Editing a minibinder against a NUDIX domain protein

The target is a NUDIX domain-containing protein from Acetobacteraceae. Its site spans a helix, strands and neighbouring loops, and mixes hydrophobic side chains with charged ones, mostly acidic.

Target sequence: MAGRVLRKSGQQFAAVPLAQQGDQVWIMLLTSRGTGRWVLPKGWAEQDLTGPEVAAKEAFEEAGLMGEVQPDSLGTYCYLKEMPQAQAVPCQVEVFAMWVDQQLDDWPERAQRVRQWFPLSEAATKVQEDDLRLLLESLAKQGRLQRPST

Starting binder, 70 residues: QEESLASLRRRFRKNLKDFRKFIRKFRRRVGDPADFGDALRRNALYRSYRQFLKDLRRKIRKAKKKEKKQ

Predicted starting complex, target first:
């Protein structure tokens, strides 16, 4: 605790990529480039982009996904991001549902990422970040994520 | 491993097809056709996808120069 800077330094936005197959909701996770842990596609806040816009951009760049990103936040989670010089910085990640309507075979980070669909009910068991696990458990318990009618 | 010119050209053609599909879907979502052009240019996904295509085009140009030197 001692020595940490209280300045908020990290705001990120993530997509929760979803697909519906019958009554089953699936979520896509992808491997982080550093540790290979299962994570959501996410990126830093950008001055000229909203949270949903960053989520959509990062889902395309990192996971090769396109779809409708919902404007209402599903919540937030926090993690400690490792920085150069062995410094850890708290980052807040705000997450948005993204119902996938196109999965590309080629995309910017294809060579750097593994992507995989999991049942939403199992997603929490795949991730390592405590707060992300709790968020995913909450989404699975709600059991009511349904693709909006078009 | 270095990607061949043929492989890069196939990727470009496939991605251009998917990009055009994205634009068609986007056009259907925009209610007023007069707003389509500005709405598209401001769209973050459009801009990122366009940049990806530009990067592929650059790689193709680089691969063409390398084949000429061999």
């Amino acid at each position: 605790m001692a020595g940490r800077v209280l300045r908020k330094s990290g705001q990120q936005f993530a997509a929760v990529p979803l697909a519906q197959q019958g009554d089953q909701v699936w979520i896509m996770l992808l491997t982080s480039r550093g540790t290979g842990r299962w994570v959501l596609p996410k990126g830093w806040a950008e001055q000229d982009l909203t949270g949903p816009e960053v989520a959509a951009k990062e889902a395309f760049e990192e996971a090769g996904l396109m779809g409708e990103v919902q404007p209402d936040s599903l919540g937030t989670y926090c993690y400690l991001k490792e920085m150069p010089q062995a410094q850890a910085v708290p980052c807040q990640v705000e997450v948005f549902a993204m119902w996938v309507d196109q999965q590309l075979d080629d995309w910017p980070e294809r060579a750097q990422r593994v992507r995989q669909w999991f049942p939403l009910s199992e997603a929490a068991t795949k991730v390592q970040e405590d707060d992300l696990r709790l968020l995913l458990e909450s989404l699975a318990k709600q059991g009511r994520l349904q693709r909006p009618s078009t | 491993q270095e990607e061949s010119l043929a492989s890069l050209r196939r990727r470009f053609r496939k991605n251009l097809k998917d990009f055009r599909k994205f634009i068609r879907k986007f056009r259907r979502r925009v209610g007023d056709p007069a707003d389509f052009g500005d709405a598209l240019r401001r769209n973050a996904l459009y801009r990122s996808y366009r940049q990806f295509l530009k990067d592929l085009r650059r790689k193709i140009r680089k691969a063409k120069k390398k084949e000429k030197k061999q």

The binder's third helix sets L45, Y49 and F52 against a hydrophobic patch formed by target F60, M66, L104, W107 and P108. Its first helix runs along target residues D101 to D106. All structures and binding effects described here come from computation, not experiment.

The first step, K21E/F52W, is predicted to be harmless but no improvement, so the starting design remains the running best. Binder position 21 touches target Q102 with either charge. The tryptophan keeps the phenylalanine's contacts with target D106, W107 and P108 but loses F60.

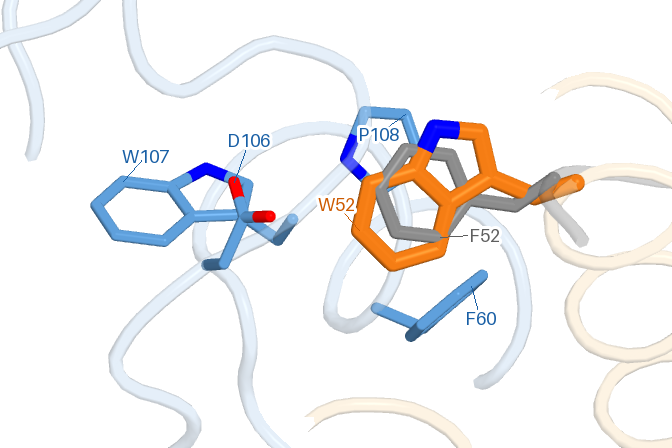
F52W beside target F60, D106, W107 and P108, with the old side chain gray, the new one orange and target residues blue. Here and below, any dashes link polar atoms that lie close in one sampled model; the text follows the consensus of the predictions, so the two can differ.

K21H/L45M/F52D is expected to hurt badly. The variant has no reliable placement on the target. Putting a carboxylate where a ring lay against target F60 and W107, close to acidic D106, is the likeliest cause, though the edits cannot be separated.

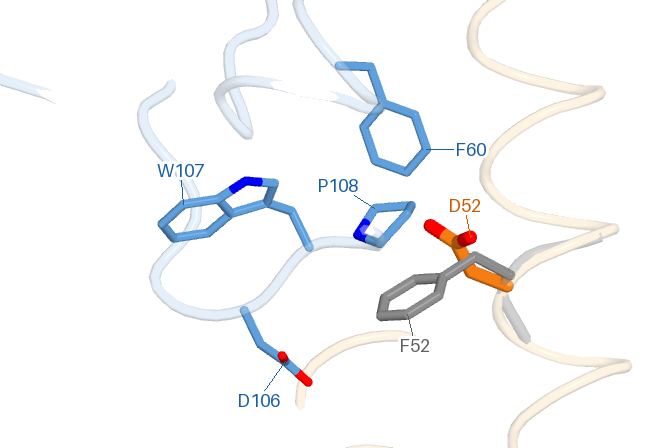
F52D, laid onto the earlier design's pose, with target F60, D106, W107 and P108.

For L45Y/S48R/F52Y, the predicted effect is strongly negative. All three original side chains touch target F60, and binder S48 also hydrogen-bonds to target E61. Enlarging them together may crowd this surface, but the new geometry is too uncertain to tell.

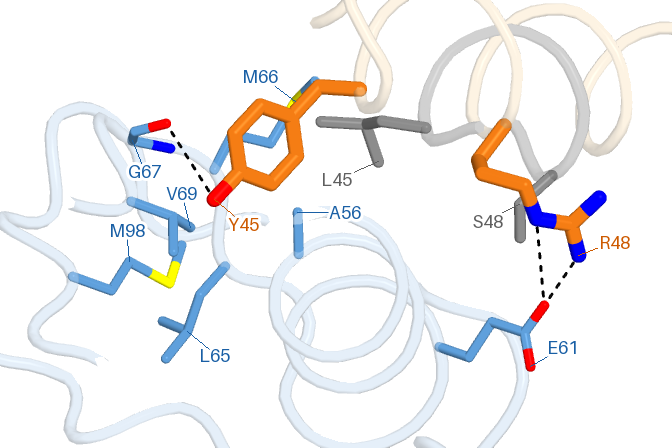
L45Y/S48R with target A56, E61, M66 and M98.

F22R/A44L/L45I is predicted to be very harmful. Each new side chain adds a target contact: arginine with Q102, leucine with E53, isoleucine with A56. Yet binder D18 and K21 lose their packing, and K25 its salt bridge to target D101, suggesting that the local gains come at the expense of the first helix's fit.

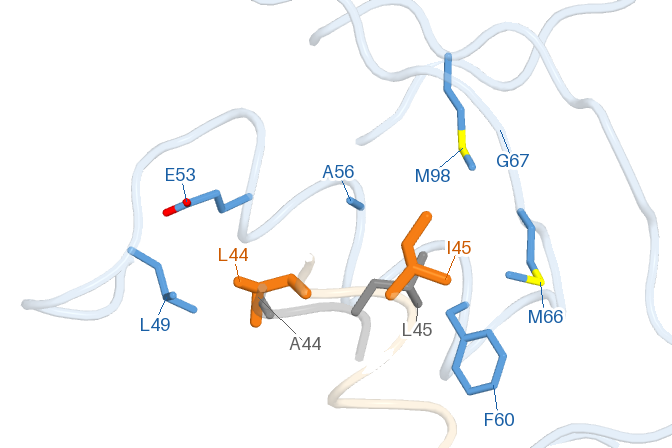
L45I and A44L with target L49, E53, A56, F60 and M66.

The next step, R11K/K14Y, has a large negative predicted effect. No dependable complex emerges. Binder R11 had formed a salt bridge with target D106, while K14 only grazed target D105. Lysine may not reproduce arginine's geometry, and tyrosine removes a positive charge near this acidic loop.

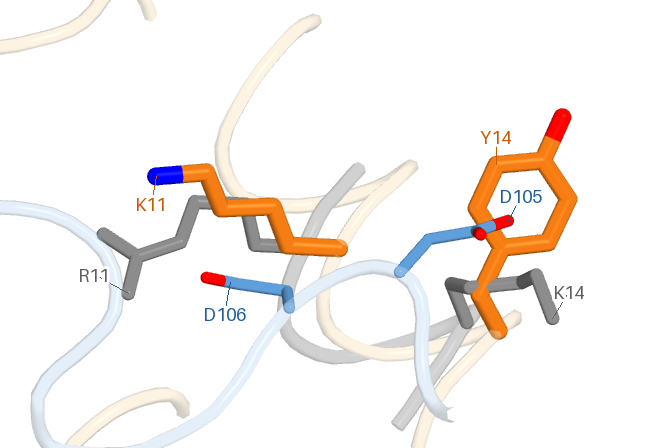
R11K/K14Y beside target D105 and D106.

K21R/L45M is expected to help, and both edits enter the running best. Arginine keeps the contact with target Q102. Where leucine touched target F60 and M66, methionine lies against A56, M66 and M98, plausibly because a longer, unbranched chain fits this hydrophobic spot better. Binder R29 also takes over from K25 in pairing with target D101, and binder D18 gains a backbone hydrogen bond to target Q102. Neither edit can claim the gain alone.

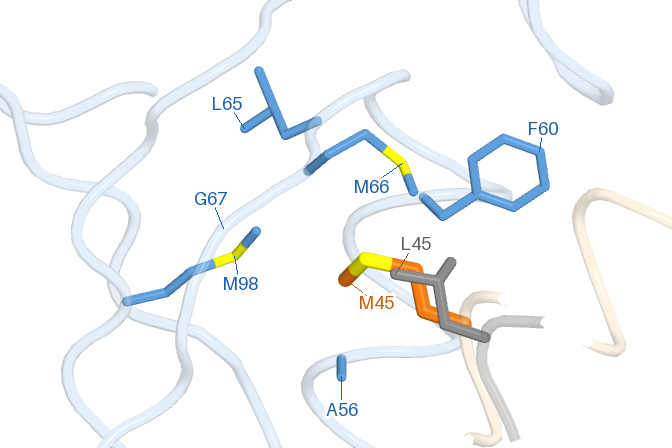
L45M among target A56, F60, M66 and M98.

Against this new running best, R21N/R29E/F52L is predicted to be very harmful. Its binding mode is unresolved, but binder R29 had paired with target E68 and D101, both of which should repel a glutamate. Leucine also removes the aromatic ring beside target W107.

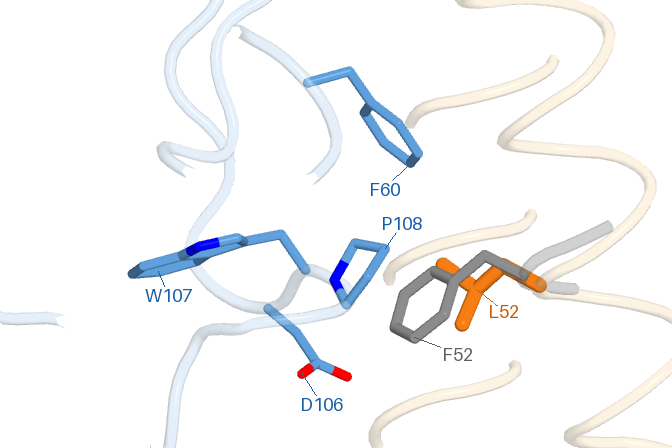
F52L, laid onto the earlier design's pose, with target F60, D106, W107 and P108.

With D18H/M45W/S48Y, the predicted effect is strongly negative. The tryptophan and tyrosine find hydrogen bonds to the target backbone, at G67 and E53 respectively, but the serine's bond to target E61 disappears. Binder positions 18, 21, 25 and 29 all lose contacts, as though the added bulk, or the loss of D18, unseats the first helix.

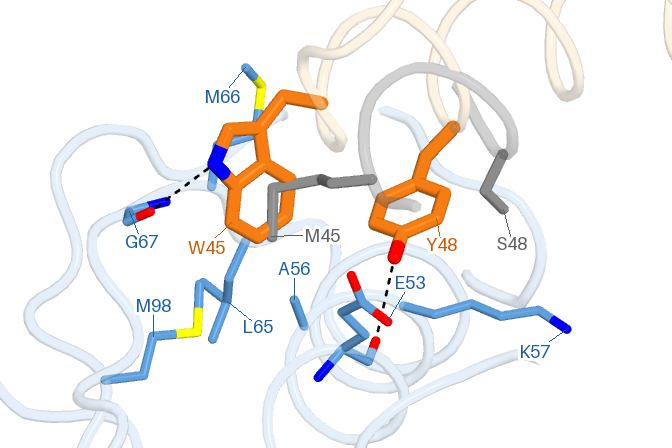
M45W/S48Y with target E53, A56, K57, M66, G67 and M98.

N15Y/K25P is expected to hurt greatly. The variant cannot be placed with confidence. It replaces side chains that hydrogen-bonded to target D106 and the backbone of D101, and proline probably distorts the first helix as well.

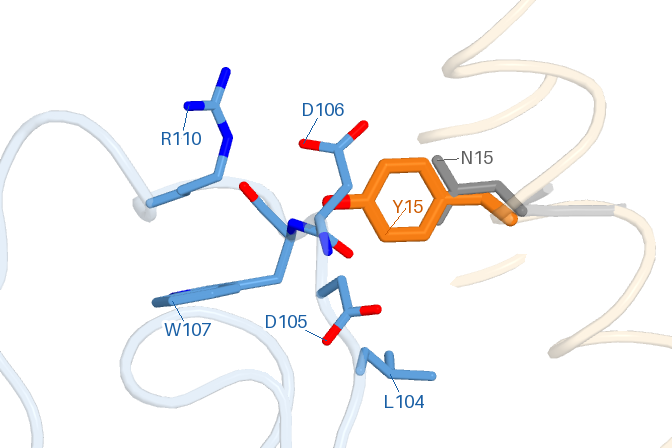
N15Y, laid onto the earlier design's pose, near target L104, D105, D106 and W107.

F22W/S48A/F52I is predicted to be very harmful, leaving no trustworthy structure to inspect. Alanine cannot make the serine's hydrogen bond to target E61, isoleucine offers no flat ring to target W107 and P108, and tryptophan may be too large against target M66. Any of these could contribute.

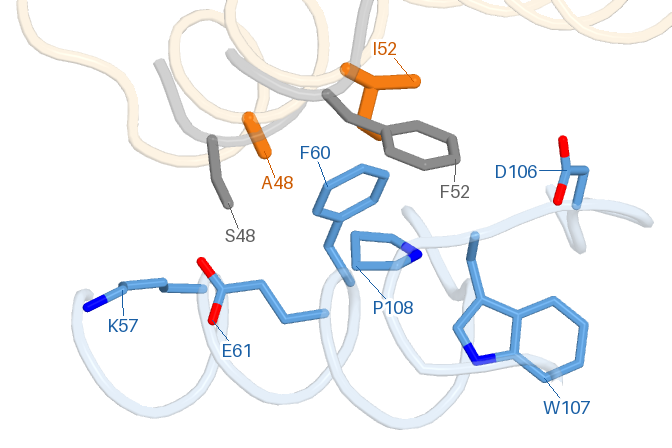
F52I and S48A, laid onto the earlier design's pose, with target F60, E61, W107 and P108.

For F22Y/M45L/Y49F, the predicted effect is large and negative. Both aromatic positions keep their partners, but the restored leucine trades target M98 for F60, and binder K25 and R29 lose their bonds to target D101. This partly reverses the changes seen with K21R/L45M, hinting that position 45 influences how the first helix sits.

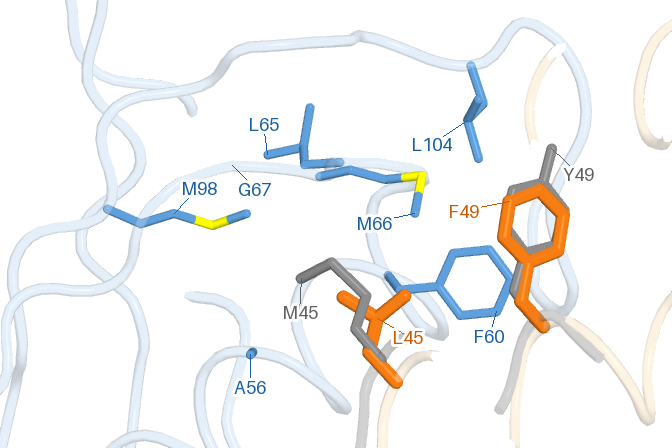
M45L/Y49F with target A56, F60, M66, M98 and L104.

R11A/R29F is expected to hurt severely. The edits remove the arginines that paired with target D106 at one end of the site and with E68 and D101 at the other. Losing both anchors would explain why the binder has no well-defined position.

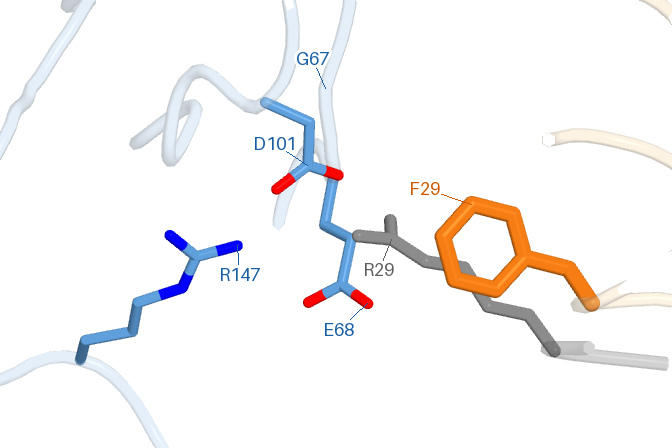
R29F near target G67, E68, D101 and R147.

Y49F/F52H is predicted to be harmful, though less drastically. Phenylalanine retains the tyrosine's contacts with target F60, M66 and L104. Histidine stays against target F60, W107 and P108 and adds a hydrogen bond to D106. The contacts do not readily explain the loss.

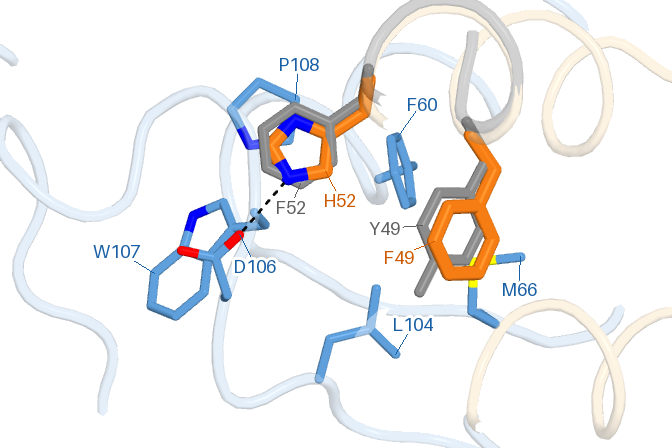
F52H and Y49F with target F60, M66, L104, D106, W107 and P108.

K14N/S48K has a strongly negative predicted effect. In the running best, binder K14 forms a salt bridge with target D105, which asparagine gives up. The new lysine replaces the serine's hydrogen bond to target E61 with a salt bridge, but also lies against target K57. The new pairing apparently cannot repay the lost one or the cost of confining a long, charged side chain.

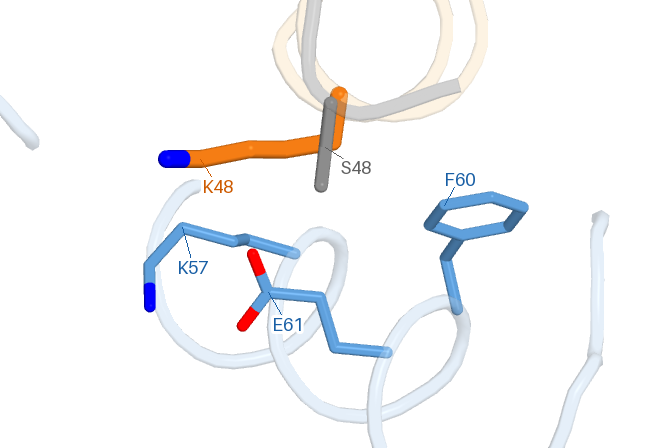
S48K beside target K57, F60 and E61.

M45Q/Y49E is expected to hurt badly. Glutamine hydrogen-bonds to the target backbone at A56, L65 and G67 but loses M98, while glutamate keeps only target F60 of the tyrosine's partners. Polar bonds seem a poor substitute for covering this hydrophobic surface.

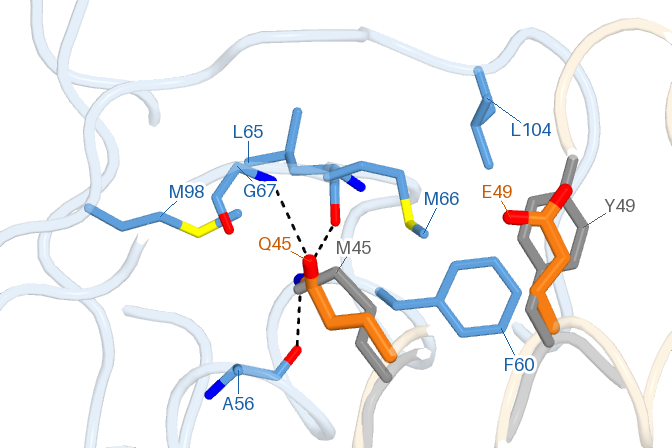
M45Q/Y49E with target A56, F60, L65, M66, G67 and L104.

For R21E/K25I/F52W, the predicted effect is positive, and all three edits are carried forward. Glutamate still touches target Q102. Isoleucine exchanges the lysine's hydrogen bond to the target D101 backbone for packing against D101 and Q102. Tryptophan lets go of target D106 but holds F60, W107 and P108. Since E21 and W52 together made little difference in the first step, the gain may come from I25, or from the tryptophan sitting differently now that binder M45 is present.

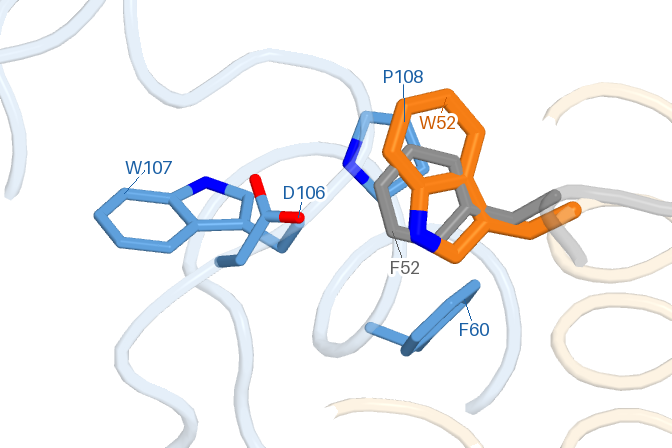
F52W with target F60, D106, W107 and P108.

This design, K21E/K25I/L45M/F52W relative to the start, is the best overall. It is predicted to be far better than the starting binder, and its interface is modelled with confidence.

Final sequence: QEESLASLRRRFRKNLKDFREFIRIFRRRVGDPADFGDALRRNAMYRSYRQWLKDLRRKIRKAKKKEKKQ

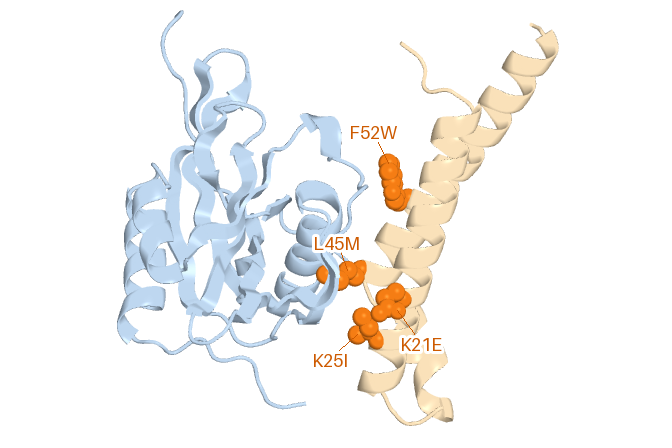
The whole final complex, with the target pale blue, the binder pale orange and side chains that differ from the start as orange spheres.

The predictions favor a hydrophobic centre on the binder's third helix: methionine at 45 reaching target A56, M66 and M98, tyrosine at 49 over target F60, M66 and L104, and phenylalanine or tryptophan at 52 against target W107 and P108. Beside these they favor a small serine at 48, bonded to target E61. On the first helix, they favor keeping R11, K14 and N15 facing target D105 and D106, and R29 paired with target E68 and D101. Between those anchors, binder D18, F22 and I25 supply packing, and position 21 accepts either charge.

Because every step combines edits, these preferences are inferences. The things to avoid appear to be polar or charged residues in the hydrophobic centre, bulky side chains at binder positions 45 and 48, loss of the flanking salt bridges, and any new local contact that costs the first helix its own.